Student: The target is a DUF3024 domain-containing protein from Lewinellaceae: MDNIKEYLDQYVQSIRPPAEIRPNLDINYSIENHSVYINEVRPRDYGNLADYRSYPNVKFTYVKSRNIWKIYWMRADLKWHAYTPAKEVNTIEDAIKVYDADEYGCFKG

The starting minibinder is: MPSREEIRRRLERYRRLLRRARREGRGESAAFGRTEESLREAERALREGAPDAKLLLLYQIAAIPMRRMGFPFQ

The two are predicted to dock like this:
Amino acid sequence: MDNIKEYLDQYVQSIRPPAEIRPNLDINYSIENHSVYINEVRPRDYGNLADYRSYPNVKFTYVKSRNIWKIYWMRADLKWHAYTPAKEVNTIEDAIKVYDADEYGCFKG
Amino acid sequence: MPSREEIRRRLERYRRLLRRARREGRGESAAFGRTEESLREAERALREGAPDAKLLLLYQIAAIPMRRMGFPFQ
Repeated sequence: MDNIKEYLDQYVQSIRPPAEIRPNLDINYSIENHSVYINEVRPRDYGNLADYRSYPNVKFTYVKSRNIWKIYWMRADLKWHAYTPAKEVNTIEDAIKVYDADEYGCFKG
Repeated sequence: MPSREEIRRRLERYRRLLRRARREGRGESAAFGRTEESLREAERALREGAPDAKLLLLYQIAAIPMRRMGFPFQ
């Protein structure tokens, strides 16, 4: 888990918007219940740097019994759906590559 | 720093790109909806004559998601 966090820190830092924009639009990740999320972060009102909202673009869920990661994307219905082109990958690094490529425009729009 | 006229041209191009992306089926993601909302806010600010600083901020907020969608920016 600590090794995964180091990788996620490095990747997410590499895709953050310019520092001057970050108070109004940023990217982070979160880890909860064996899942990793990559999120957009925005304030409720632009220019009002309070009441931040986090909007997940992708979820990677680790399945310990199979030692694999499942990939999900959020559709317009605001529900998680299996990412059919690559439902499962072996490593968090492979999951990140799938997210980064976004071959079908499912994660970043 | 882009002028107000340059921002207008870029927003028009972004609108065309989003319409094309929707026609190609990319409108099914929640992220697409947020990107479209950001573009709409910048377009409104332009129409309403918002101060240059506010227009620039909203334009930049819209431009980041547009770049992430992988559209070529020419």

Tutor: All structures and outcomes here are computed predictions, and real binding may differ.

Student: What does Pro72→Leu do to the binder?

Tutor: It makes a much poorer predicted binder. Pro72 lies in a loop with no lasting hold on the target, yet the mutant cannot be placed reliably. Direct contacts don't explain this.

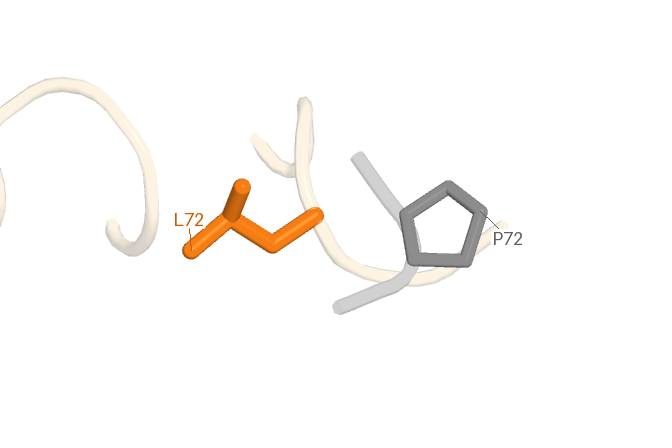
Pro72→Leu overlaid on the earlier pose, with the old side chain gray and the new orange; target residues, blue in these close-ups, are too distant to appear. Here and below, any dashes link polar atoms that lie close in one sampled model; only those that persist from model to model count as bonds in the text.

Student: And Ile64→Met, in the starting design's third helix?

Tutor: Predicted binding is about the same. Ile64 rests against the target's Pro17 and Leu25, whereas methionine meets target Tyr55 in a different binding arrangement. The starting design remains the best so far.

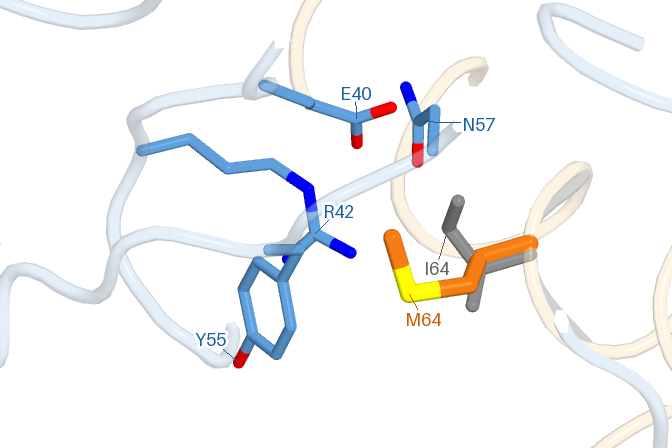
Ile64→Met, with the old binder overlaid on the new pose near target Glu40, Arg42, Tyr55 and Asn57.

Student: What about Gln60→Met, one turn earlier?

Tutor: This mutant is a far poorer predicted binder. Gln60 lies against target Ile21, while methionine touches target Leu25 with the binder repositioned. A more hydrophobic side chain is no guarantee of a better fit, even beside a hydrophobic partner.

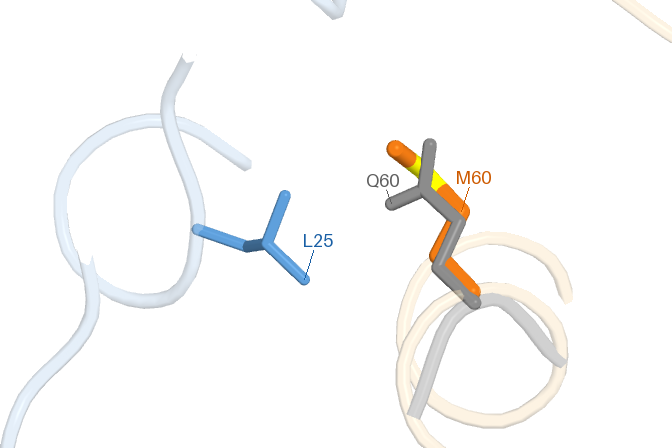
Gln60→Met, with the old binder overlaid on the new pose near target Leu25.

Student: How does Leu17→Glu + Ser38→Ala fare?

Tutor: It is a much poorer predicted binder. Position 17, in the first helix, stays off the interface either way. In the second helix, alanine lacks the hydroxyl that lets Ser38 hydrogen-bond to target Arg42. Binder Arg26 and Phe32 also let go of target Gly109, and binder Pro65 leaves target Leu25. Either edit could be responsible.

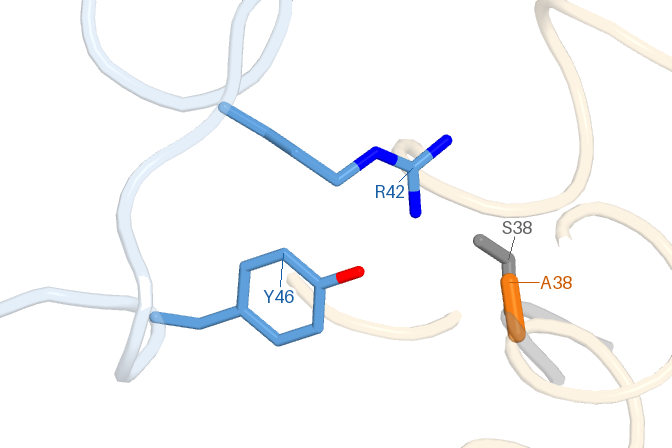
Ser38→Ala beside target Arg42 and Tyr46.

Student: What happens with Glu28→Tyr + Arg68→Glu?

Tutor: The pair gives a far poorer predicted binder. In the loop before the second helix, Tyr28 keeps the backbone hydrogen bond to target Ala76 but, being uncharged, loses the salt bridge to target Arg75. In the third helix, Glu68 gains a salt bridge to target Lys108 but gives up arginine's contact with target Ile27. The binder also loses contacts with target Pro17, Asn24 and Tyr46, so the new charge pair comes amid broader losses.

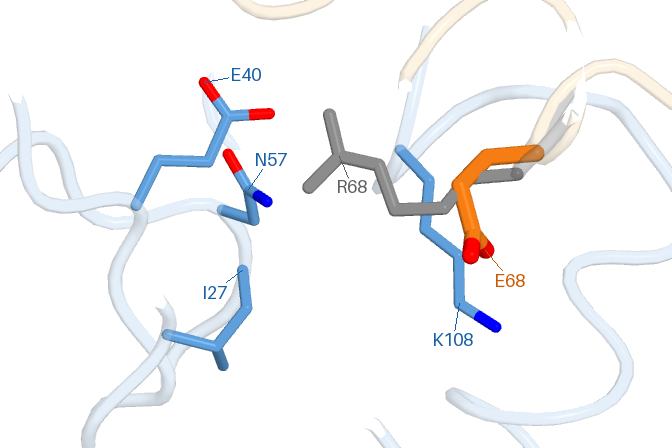
Arg68→Glu among target Ile27, Glu40, Asn57 and Lys108.

Student: What if Arg34→Glu is made in the second helix?

Tutor: The result is a much poorer predicted binder. Arg34 forms a salt bridge with target Glu40, lies against target Tyr55 and hydrogen-bonds to target Asn57, despite the like charge of target Arg42 nearby. With glutamate, no dependable arrangement emerges. It probably cannot replace those interactions, and it would put a negative charge near Glu40.

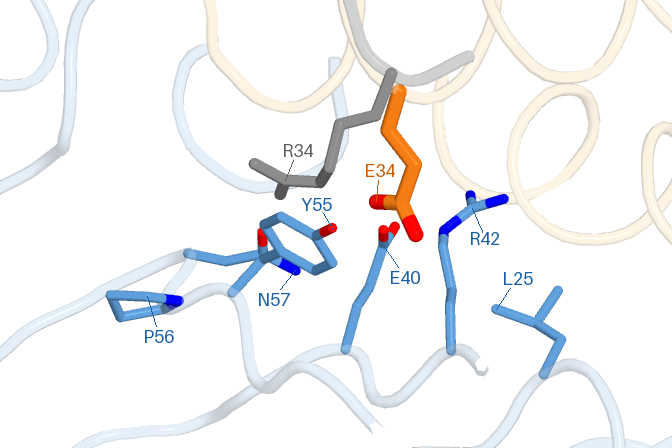
Arg34→Glu overlaid on the earlier pose, near target Glu40, Arg42, Tyr55 and Asn57.

Student: And Leu58→Ile + Arg68→Phe, both in the third helix?

Tutor: Again, a far poorer predicted binder. Ile58 keeps leucine's contact with target Tyr46. Where Arg68 rests on target Ile27 and Lys108, phenylalanine only grazes Ile15 and Lys108. Binder Arg26 loses its hydrogen bond to target Gly109, and binder Ile64 leaves target Pro17. The two edits' effects can't be separated.

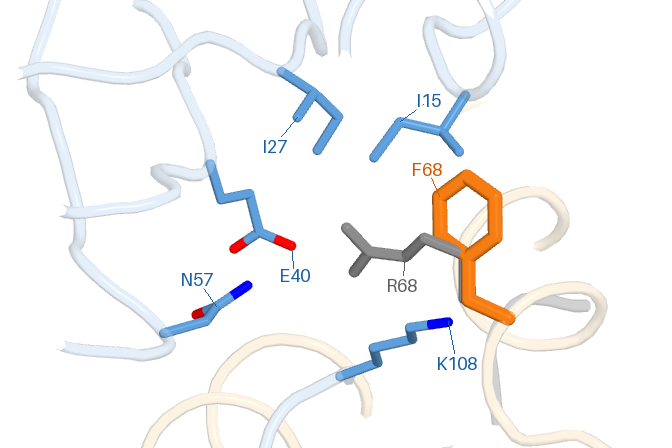
Arg68→Phe near target Ile15, Ile27 and Lys108.

Student: How about Arg34→Tyr?

Tutor: This is a much poorer predicted binder, with its position on the target uncertain. Tyrosine can pack and hydrogen-bond, but it cannot form a salt bridge with target Glu40. Together with the glutamate result, this suggests that arginine's charge and reach matter here.

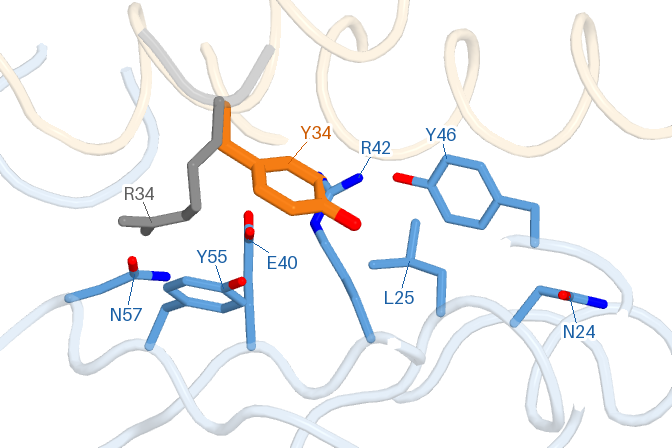
Arg34→Tyr overlaid on the earlier pose, near target Glu40, Arg42, Tyr55 and Asn57.

Student: What comes of Ser29→Val + Ala31→Gly?

Tutor: A far poorer predicted binder, which cannot be placed with confidence. Originally, loop residue Ser29 nestles against target Trp73 and Cys106, and Ala31, early in the second helix, touches target Lys108. Branched valine might crowd the first site, or glycine might loosen the helix while removing a contacting methyl group.

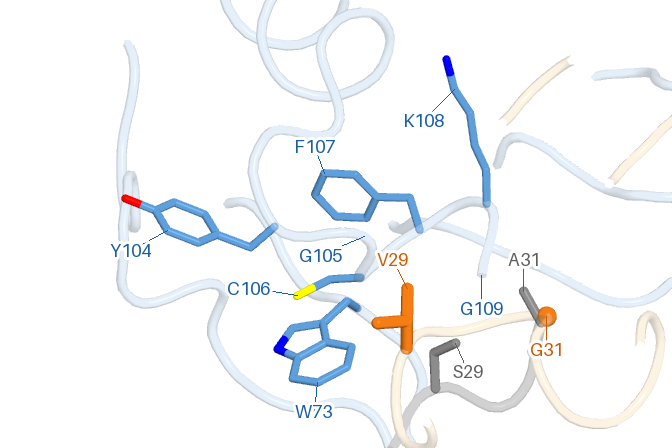
Ser29→Val + Ala31→Gly overlaid on the earlier pose, near target Trp73, Cys106 and Lys108.

Student: And Ser29→Gln + Arg34→Lys?

Tutor: That mutant is also a much poorer predicted binder, with no reliable placement. Glutamine may be too large for serine's spot by target Trp73 and Cys106. Lysine keeps the charge but lacks arginine's broad guanidinium group, which may be needed to engage target Glu40 and Asn57 together. Neither edit is tested alone, so both explanations are tentative.

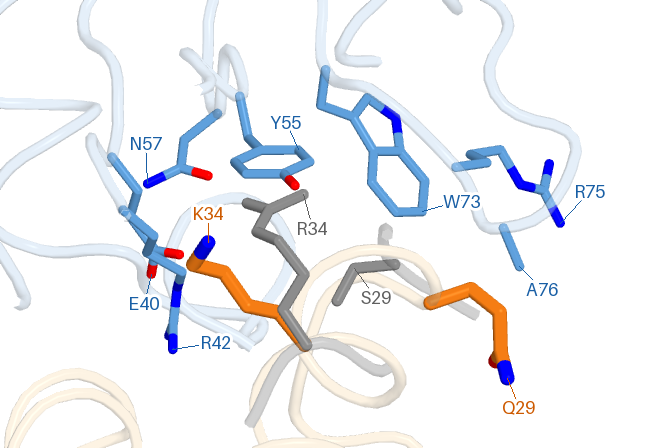
Ser29→Gln + Arg34→Lys overlaid on the earlier pose, near target Glu40, Asn57 and Trp73.

Student: What does Ile64→Trp + Arg68→Tyr do?

Tutor: It makes a better predicted binder. Tryptophan keeps isoleucine's contacts with target Pro17 and Leu25 and adds Pro18, and its broad ring plausibly suits these nonpolar surfaces. Tyr68 retains contact with target Lys108 but not Ile27, and binder Met69 leaves target Gly109. The gain belongs to the pair, and both edits carry forward in the best design so far.

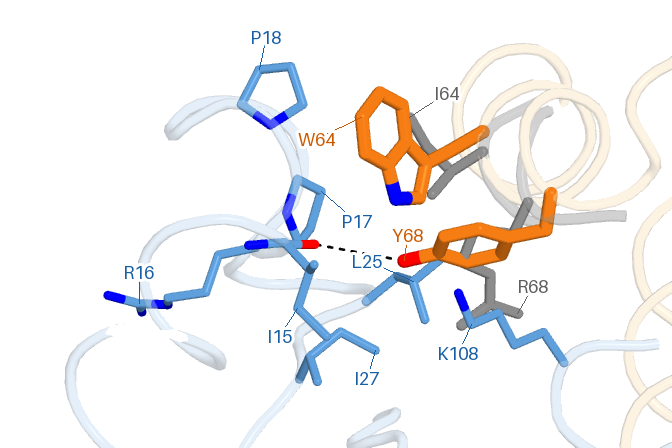
Ile64→Trp + Arg68→Tyr among target Pro17, Pro18, Leu25, Ile27 and Lys108.

Student: What about adding Pro65→Lys to that design?

Tutor: The mutant is a better predicted binder still. Like proline, lysine touches target Leu25, but it also reaches target Glu40 to form a salt bridge. Removing a proline may steady the third helix too. Binder Glu41 now pairs with target Arg42 and binder Trp64 reaches target Ile27, though binder Ile61 leaves target Asn24. With Lys65 kept, this becomes the best design so far.

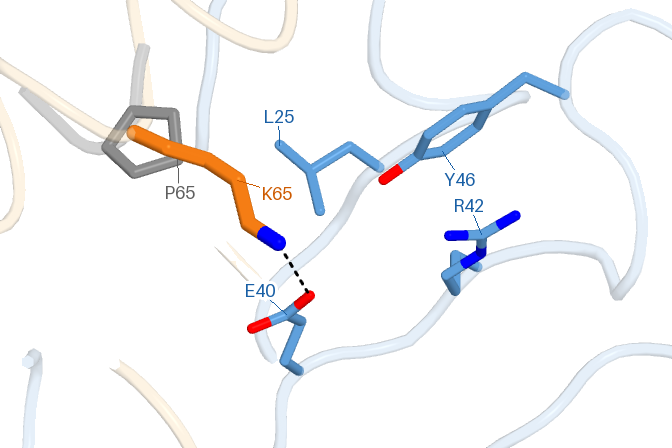
Pro65→Lys beside target Leu25, Glu40, Arg42 and Tyr46.

Student: From there, how does Tyr68→Arg + Pro72→Leu compare?

Tutor: It is neither a better nor a poorer predicted binder. In the best design so far, Tyr68 touches target Ile15, Ile27 and Lys108 and hydrogen-bonds to target Tyr99. Arginine keeps the Lys108 contact and trades the rest for a salt bridge to target Glu40 and a hydrogen bond to Lys108's backbone. Leu72 stays off the interface. Neither edit is kept.

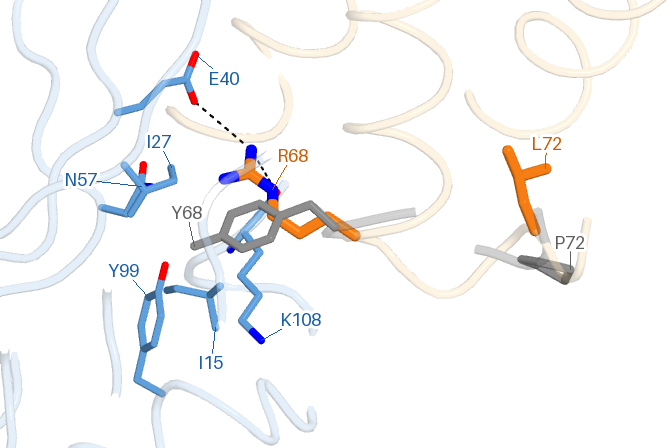
Tyr68→Arg + Pro72→Leu, with target Ile15, Ile27, Glu40, Tyr99 and Lys108.

Student: And Tyr68→Asn?

Tutor: Predicted binding hardly changes. The smaller asparagine touches only target Lys108, so tyrosine's other contacts appear dispensable in this design. Tyr68 stays, since there is no gain.

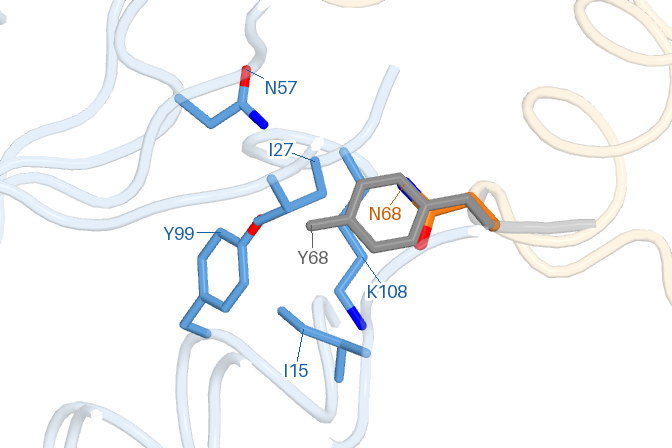
Tyr68→Asn near target Ile15, Ile27, Tyr99 and Lys108.

Student: What is the effect of Ala30→Ile + Ile61→Arg?

Tutor: It yields a poorer predicted binder. At the start of the second helix, Ile30 keeps alanine's backbone hydrogen bond and packing with target Met74 and adds target Leu78. In the third helix, Arg61 leaves target Tyr46 for Asn24 and Leu25, hydrogen-bonding to Asn24's backbone but bringing its charge near target Arg42. Around Tyr46, binder Ser38 and Glu41 lose contact while binder Lys54 and Leu57 gain it. Charge repulsion may contribute, but neither edit is isolated, and both are dropped.

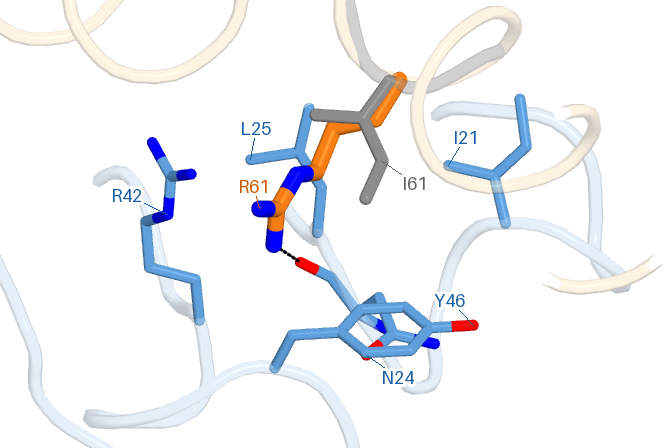
Ile61→Arg among target Asn24, Leu25, Arg42 and Tyr46.

Student: How does Tyr68→Arg do alone?

Tutor: It is a comparable predicted binder to the best design so far, and is not kept. Arginine again swaps tyrosine's contacts with target Ile15, Ile27 and Tyr99 for bonds to target Glu40 and the Lys108 backbone. Since restoring the original residue costs little, Trp64 may drive the earlier paired gain, although Lys65 has changed the setting.

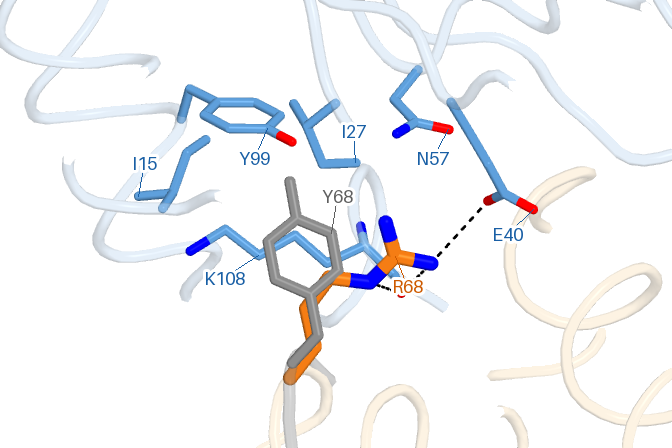
Tyr68→Arg among target Ile15, Ile27, Glu40, Tyr99 and Lys108.

Student: And Pro72→Leu alone, on the best design so far?

Tutor: Predicted binding stays about level, so proline remains. Neither residue holds on to the target. The same edit is very costly in the starting design, so perhaps the revised interface better tolerates changes in this loop.

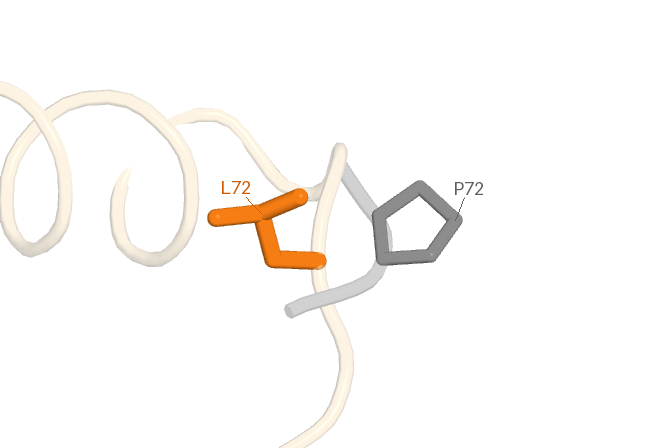
Pro72→Leu, with no target residue near enough to be drawn.

Student: Which design is best overall?

Tutor: The one carrying Ile64→Trp + Pro65→Lys + Arg68→Tyr, a better predicted binder than the start, with a confidently modelled interface: MPSREEIRRRLERYRRLLRRARREGRGESAAFGRTEESLREAERALREGAPDAKLLLLYQIAAWKMRYMGFPFQ

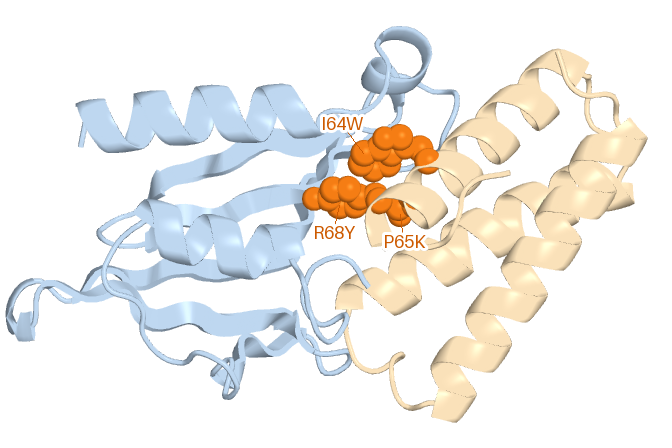
The final complex, with the target pale blue, the binder pale orange and the side chains that differ from the start as orange spheres.

Student: So what does this target want from a binder?

Tutor: The predictions favor a broad aromatic side chain at binder position 64, covering target Pro17, Pro18, Ile21, Leu25 and Ile27. They also favor positive charges around target Glu40: lysine at 65, and arginine at 34, which engages target Tyr55 and Asn57 as well.

Other preferences are less certain, resting largely on paired edits. Binder Glu28 complements target Arg75, and small residues at 29 to 31 fit against target Trp73, Met74 and Lys108, with backbone hydrogen bonds from 28 and 30. Binder Ser38, Leu58 and Ile61 gather around target Tyr46, while binder Glu41 pairs with target Arg42. Once Trp64 and Lys65 are present, position 68 accepts tyrosine, arginine or asparagine.

The predictions argue against replacing binder Arg34 or putting methionine at 60 and, more tentatively, against enlarging Ser29 or bringing another positive charge toward target Arg42 from position 61.